The target is a DUF493 domain-containing protein from Campylobacterales, and the binder is a nanobody.

Target sequence: MVDLNKEKLKLDYPCSWVYKIVILQDDNAKKIVKDVLGGRTHTLKASKTSKKGKFASFNIDLIVHNDEDRTYLYEILGKHSQIKMVL

Starting nanobody, the first template, with both chains numbered sequentially from their first residue: QVKLQESGGGLVQPGGSLRLSCASSVPVSRFKTNGWYRQAPGKQRELVAGINDGGFTLYADSVKGRFTISRDDAKNTVFLQMNSLTTEDTAVYYCNAILLGSRYLGRYWGQGTQVTVSS

The two are predicted to dock like this:
């Protein structure tokens, strides 16, 4: 049995972490992510499941430095009015 | 401690239905996002369905129209109704939750439940 929650117990920082967000299809993902992250280095890629309906999803890959940094990024992404869902 | 436990998996014939449940040790109303993921042997784990605290839902293209995610605050449970199952749906299904404002990972997983679609 694999313990999928082991990630919350210990990560070897700094490390790469991927956030997935859902926005309206016509909204500008690059602009939205810049609003949240400012000058922080990251990679932004569209997710392949985005062609149905009004929404698109994107992966944001960046280096996180500790638990507080990683969880804060979830929080600020989740608070942005144009980000409909963080996965 | 947040704990998630899936149930409702099993063996079903193609065209059949299953309802998966994800029971939570804390009120589901505290979660910002809940999701169902699946992993078939030799494949990467993929998102199947997601739901946020405002009721917005998202589905993978492969399951759209056949699967329905829902939250029931009164039952403290997240559900995945799976209809018109095919052999391509065979996988271990995991429920997932995100709790904002946590000093920990903020992301929690169940242990998984096997779904097997076979003639």
């Amino acid at each position: 049995m694999v313990d999928l929650n082991k990630e919350k117990l210990k990560l070897d920082y700094p490390c790469s972490w991927v956030y997935k967000i859902v926005i309206l299809q016509d909204d500008n993902a690059k602009k939205i992510v810049k609003d949240v992250l400012g000058g922080r280095t990251h990679t932004l890629k569209a997710s392949k499941t985005s062609k149905k309906g009004k929404f698109a999803s994107f992966n944001i890959d960046l280096i996180v430095h500790n638990d507080e940094d990683r969880t804060y990024l979830y929080e600020i992404l989740g608070k942005h009015s144009q980000i409909k869902m963080v996965l | 401690q947040v704990k998630l436990q899936e149930s409702g998996g099993g063996l079903v014939q193609p065209g059949g239905s299953l309802r998966l449940s994800c029971a939570s040790s804390v009120p589901v109303s505290r979660f910002k996002t809940n999701g169902w993921y699946r992993q078939a042997p030799g494949k990467q784990r993929e998102l199947v369905a997601g739901i946020n605290d405002g009721g917005f839902t998202l589905y993978a293209d492969s399951v759209k129209g056949r699967f329905t995610i829902s939250r029931d605050d009164a039952k403290n449970t997240v559900f995945l109704q799976m209809n018109s199952l095919t052999t391509e749906d065979t996988a271990v299904y995991y429920c997932n939750a995100i709790l904002l404002g946590s000093r920990y990972l903020g992301r929690y997983w169940g242990q998984g439940t096997q779904v097997t679609v076979s003639s």

Every structure and every outcome on this page comes from a structure prediction model; no assay has measured any binding.

The first mutant carries the substitution L105->E in CDR3, and its predicted binding is unchanged, so the template stays as it is. In the template, L105 packs against K8, W17 and R70 of the target. E105 keeps W17 but trades the other two for L9 and Y74, while the binder's neighbouring Y104 picks up K8. The pose shifts as well. A likely reason for the tolerance is that the carbon chain of glutamate can still pack, so this spot does not depend on a fully greasy side chain.

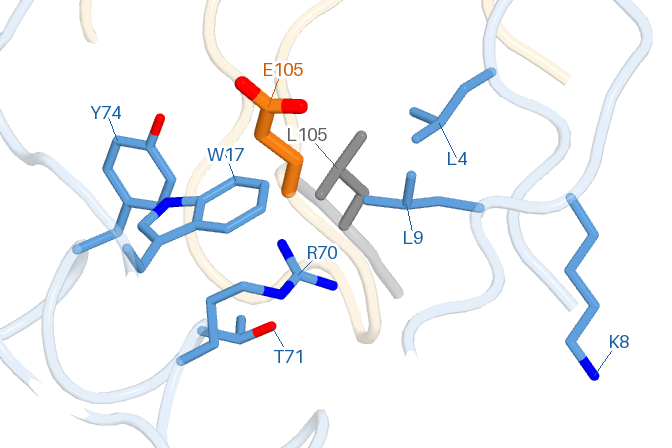
Close-up of L105->E, with the old side chain in gray, the new one in orange and target residues in blue, including K8, L9, W17, R70 and Y74. Only one of the repeated predictions is pictured each time, with dashes for its possible hydrogen bonds; a bond that most other predictions lack is treated as absent in the text.

The next mutant has L58->W in CDR2. By the model it is neither more nor less likely to bind, and the template is kept. L58 packs on V22 of the target; W58 holds that contact and adds F55. Elsewhere, the binder's T33 gains L87 and its L47 gains K20. Tryptophan is large, aromatic and mostly nonpolar, which probably explains why it fits beside V22 and F55, yet the extra contacts bring no predicted gain.

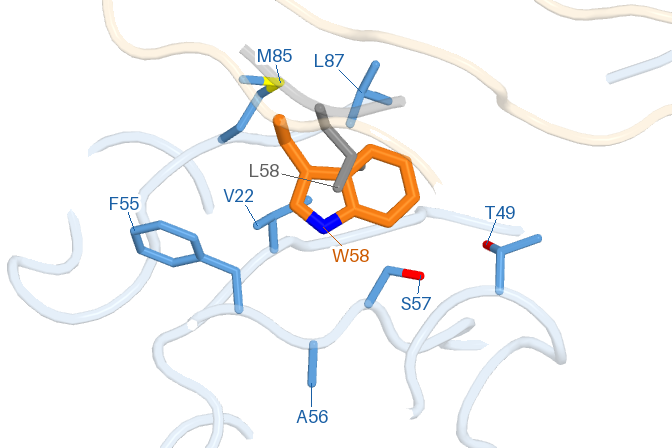
Close-up of L58->W, with target residues including V22, F55, M85 and L87.

In CDR3, the substitution G101->P leaves predicted binding unchanged, and the template carries on without it. G101 sits at the margin of the interface, only just within reach of the target's E75, and P101 is no closer. The binder's D61 loses its packing on K52. Since the residue makes so little contact either way, it probably has little to lose, even to a stiff proline.

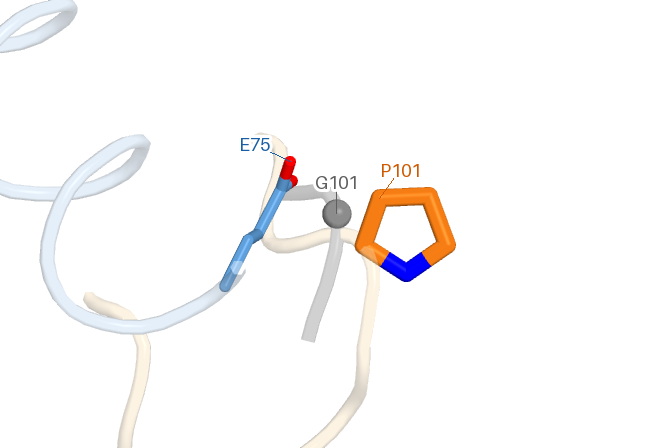
Close-up of G101->P beside target residue E75.

Proline also appears in CDR2, as I51->P. This mutant is predicted to bind more weakly than the template, which is retained. I51 has only a marginal contact with the target's M85, so lost packing is a poor explanation. With P51, the model no longer settles on a pose it trusts, and contacts cannot be compared. Proline's rigid ring may disturb the shape of the loop, though the model does not show this directly.

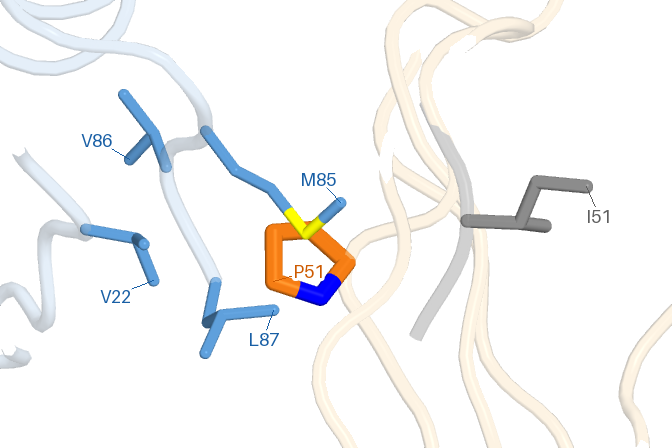
Close-up of I51->P, the mutant laid onto the template's pose, with target residues V22, M85, V86 and L87.

K32->N shortens a CDR1 side chain and removes its positive charge. Predicted binding is level with the template, which stays in place. K32 grazes G78 of the target, while N32 has no lasting contact at all. D61 of the binder also lets go of K52. The lysine contact is so slight that losing it probably costs little.

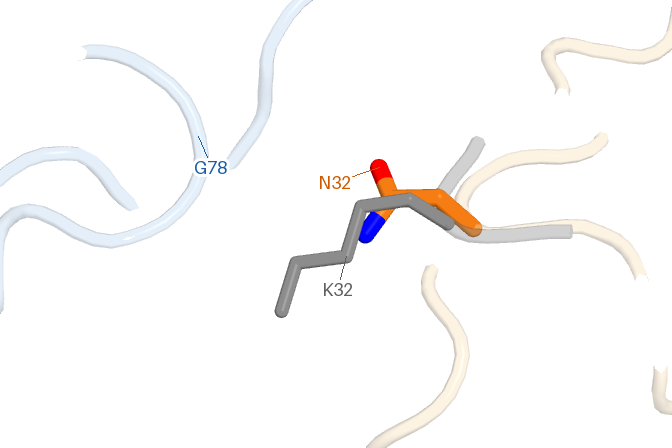
Close-up of K32->N beside target residue G78.

Back at position 51, the substitution is I51->Y, and this mutant comes out as an equally good predicted binder. The template does not change. Y51 touches M85 of the target as lightly as I51 does. Two contacts disappear elsewhere: the binder's D61 from K52, and its L105 from R70. The bulkier aromatic ring seems to be accommodated without adding anything useful.

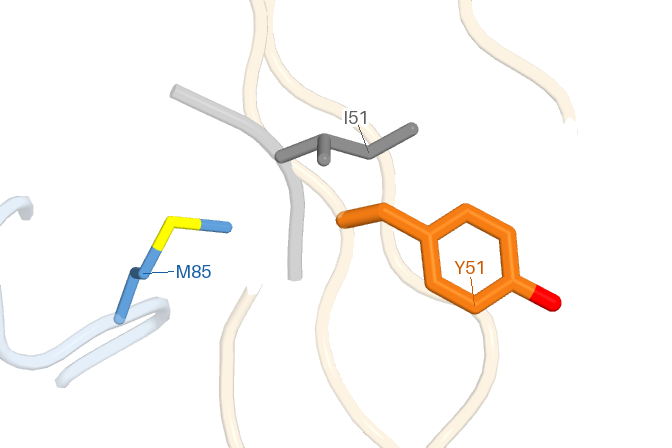
Close-up of I51->Y beside target residue M85.

The next mutant replaces a CDR3 glycine with a long, positively charged residue, G106->R. It is a better predicted binder, and it becomes the template. The contacts do not explain why. G106 only brushes T71 of the target, and R106 only brushes L9. No salt bridge forms, so the improvement cannot be put down to the new charge finding a partner.

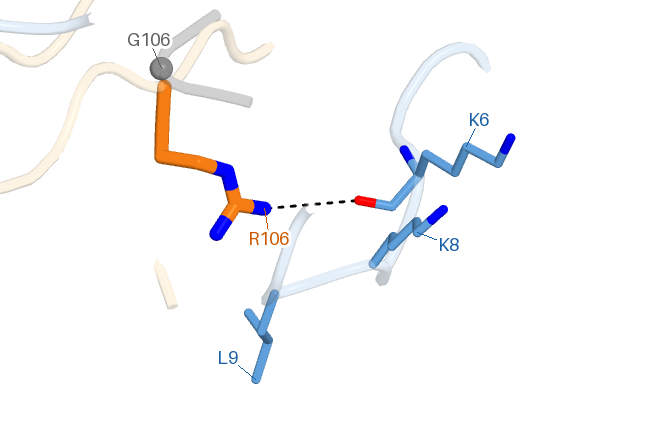
Close-up of G106->R, the old binder laid onto the new pose, with target residues K6, K8 and L9.

With R106 in place, position 105 is changed again, this time by L105->P. The mutant is a poorer predicted binder, and the template is kept. L105 now packs on the target's Y74, and its backbone hydrogen-bonds to R70. P105 packs on T71 and E75 instead, but the backbone bond is gone and the pose shifts. New packing by the binder's V92 on M1 and L100 on G78 does not make up for it. Proline has less backbone hydrogen-bonding capacity than leucine, which may be the cost here; glutamate, tolerated earlier, has no such limit.

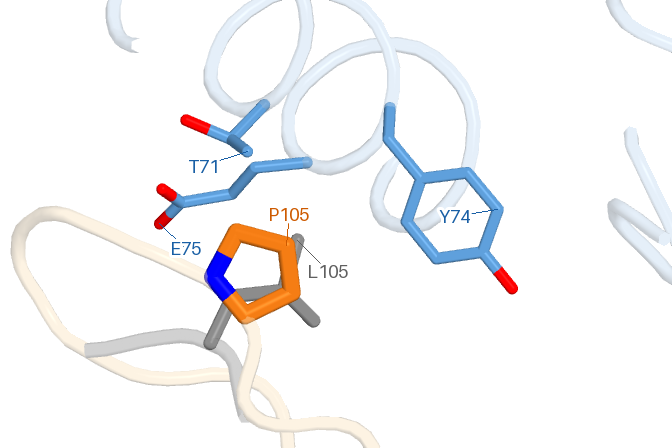
Close-up of L105->P, the old binder laid onto the new pose, with target residues T71, Y74 and E75.

L100->D puts a negative charge in the middle of CDR3. The model rates this mutant less likely to bind, and the template remains. L100 packs on T71 and Y74 of the target. With D100 there is no pose the model is sure of, so the new contacts cannot be read. The likely problem is that a small charged side chain is a poor replacement for a greasy one against the face of Y74.

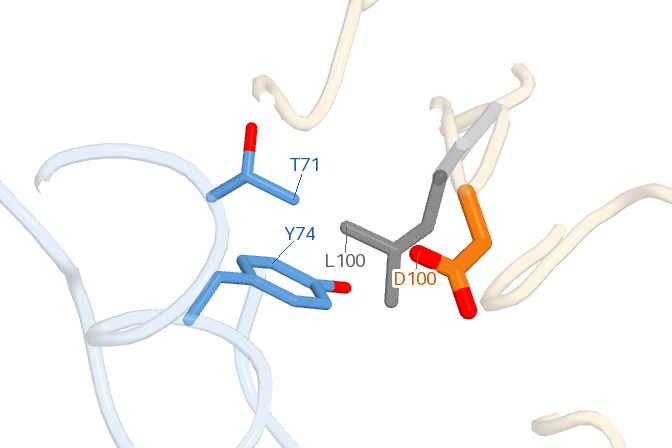
Close-up of L100->D, the mutant laid onto the template's pose, with target residues T71 and Y74.

T57->I, in CDR2, exchanges a small polar residue for a greasier one. Predicted binding is improved, and this mutant is the new template. Neither T57 nor I57 has a steady contact with the target, so any effect has to be indirect. Elsewhere in the binder, R106 now packs on L9, while R45 loses its packing on L4. One contact gained and one lost do not account for the result, and the reason stays open.

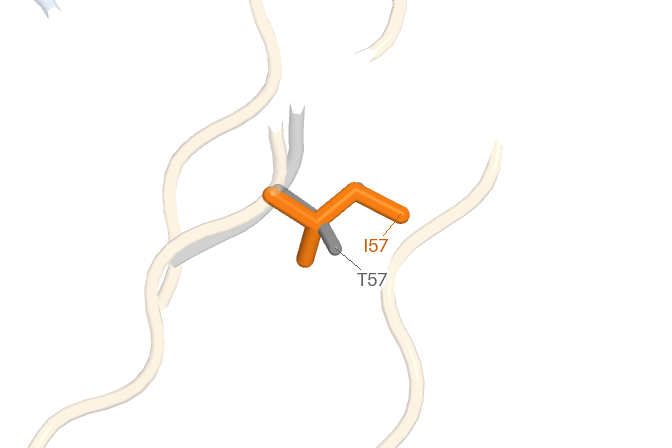
Close-up of T57->I, with no target residue near enough to be drawn.

In CDR1, T33->V swaps a polar side chain for a nonpolar one of similar size. The mutant is predicted to bind more tightly, and it becomes the template. T33 hydrogen-bonds to Y74 of the target; V33 gives that up and packs on M85. In the binder, F56 also gains V22 and L100 gains E75, while D61 loses a hydrogen bond to the backbone of G53. Valine probably suits the nonpolar side chain of M85 better than threonine does, enough to outweigh the lost bonds.

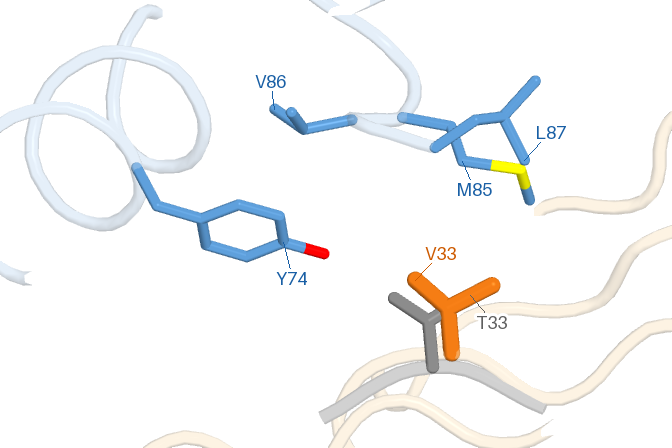
Close-up of T33->V, with target residues Y74, M85, V86 and L87.

I98->N makes the opposite kind of exchange in CDR3, polar for nonpolar. Predicted binding is greatly reduced, and the template stands. I98 packs on Y74 and L87 of the target. N98 keeps Y74 and even hydrogen-bonds to it, but loses L87. The pose shifts, and the binder also loses L58's packing on F55 and the backbone hydrogen bonds from Y104 to T71 and from L105 to R70. Asparagine is probably too polar to replace isoleucine next to L87, and one new hydrogen bond does not compensate.

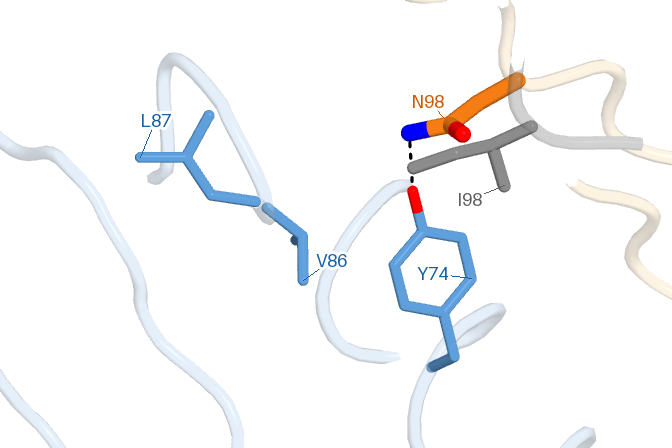
Close-up of I98->N, with target residues Y74, V86 and L87.

K32->G returns to CDR1 and removes the side chain altogether. This mutant is a far poorer predicted binder, so the template is unchanged. K32 merely grazes the target's Y74, and G32 has no steady contact. Farther away, the binder's L100 loses E75 and Y104 loses its backbone hydrogen bond to T71. The missing lysine contact is unlikely to be the cause, because N32 also lacks one and is tolerated in an earlier template. Glycine's extra flexibility may loosen the loop, but that is only an inference.

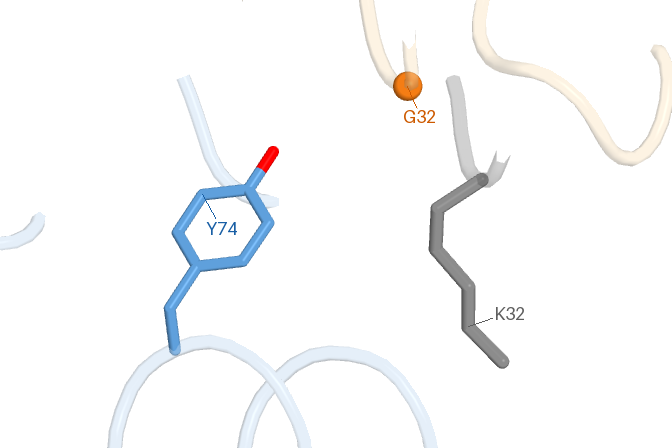
Close-up of K32->G beside target residue Y74.

R106->A trims back the arginine that entered the template earlier. Predicted binding is unchanged, and R106 is kept. Its side chain packs on the target's L9 but also lies near R70, which carries the same charge. A106 has no steady contact. The useful packing and the unfavourable charge pairing may roughly cancel, which would explain why removing both makes no difference.

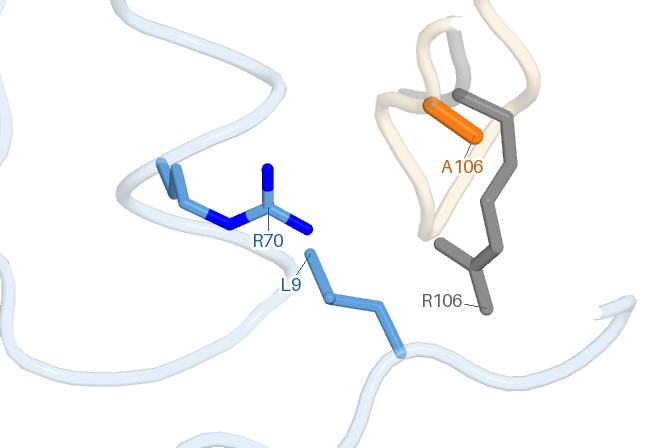
Close-up of R106->A, with target residues L9 and R70.

Y108->F takes a hydroxyl group off a CDR3 tyrosine. The model sees no change in binding, and the template is kept. Y108 just reaches N5 of the target, whereas F108 packs on E7. Around it, contacts are exchanged: the binder's Q1 packs on E7 and makes a backbone hydrogen bond to it, and its V2 packs on the target's own V2, but W109 loses both its packing on L4 and its backbone hydrogen bond to N5. These gains and losses plausibly offset each other.

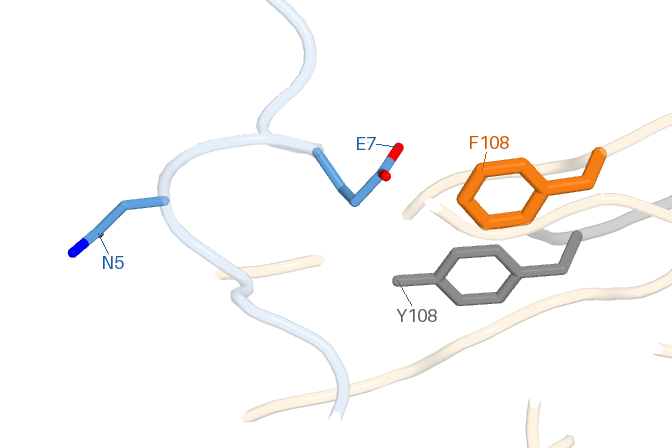
Close-up of Y108->F, with target residues N5 and E7.

I51->V shaves a little bulk from the CDR2 isoleucine. The mutant is predicted to bind as well as the template, which keeps I51. Both side chains touch M85 of the target only lightly. The two are close in size and equally nonpolar, so a neutral result is unsurprising.

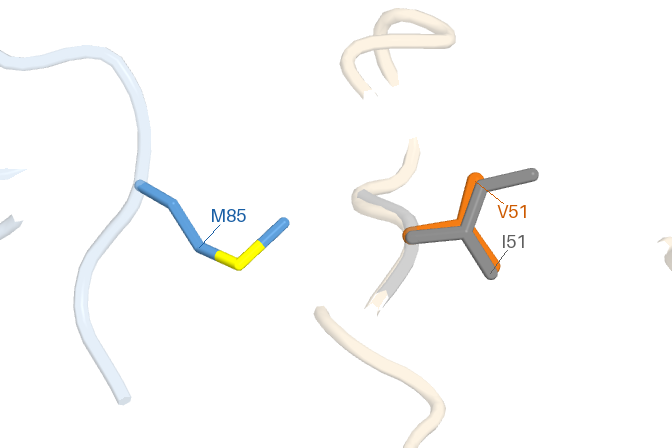
Close-up of I51->V beside target residue M85.

The best design is therefore the template carrying G106->R, T57->I and T33->V. It is a far better predicted binder than the starting nanobody, and the model is confident of its interface.

Final nanobody: QVKLQESGGGLVQPGGSLRLSCASSVPVSRFKVNGWYRQAPGKQRELVAGINDGGFILYADSVKGRFTISRDDAKNTVFLQMNSLTTEDTAVYYCNAILLGSRYLRRYWGQGTQVTVSS

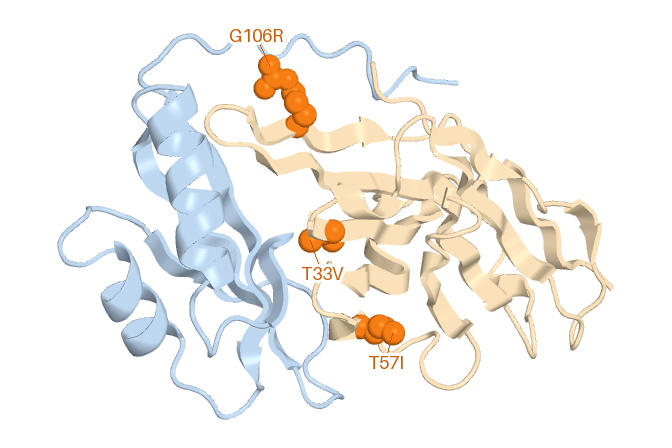
The whole final complex, with the target in pale blue, the binder in pale orange and the side chains that differ from the start as orange spheres.

The predictions favor a binder that covers the target's nonpolar patch, V22, F55, M85 and L87, along with the ring of Y74. Position 98 carries much of this and wants a greasy side chain such as isoleucine; asparagine is very costly. Position 100 also favors leucine over aspartate, against Y74 and E75. At position 33, valine on M85 is preferred to threonine. F56 and L58 cover V22 and F55; tryptophan also serves at 58, while F56 is never varied.

Around this patch, the binder's R103 forms a salt bridge with E68, a sensible match of charges that no mutant tests. At position 105 the backbone bond to R70 seems to matter more than the side chain, since glutamate is tolerated and proline is not, though the two are tried in different templates.

Some positions matter without touching much. Proline at 51 is best avoided, while isoleucine, valine and tyrosine all serve. Glycine at 32 is also best avoided, although asparagine is acceptable in an earlier template. Isoleucine at 57 helps for no visible reason. Arginine at 106 improves on glycine, but alanine later does equally well, so the arginine side chain itself may not be what counts.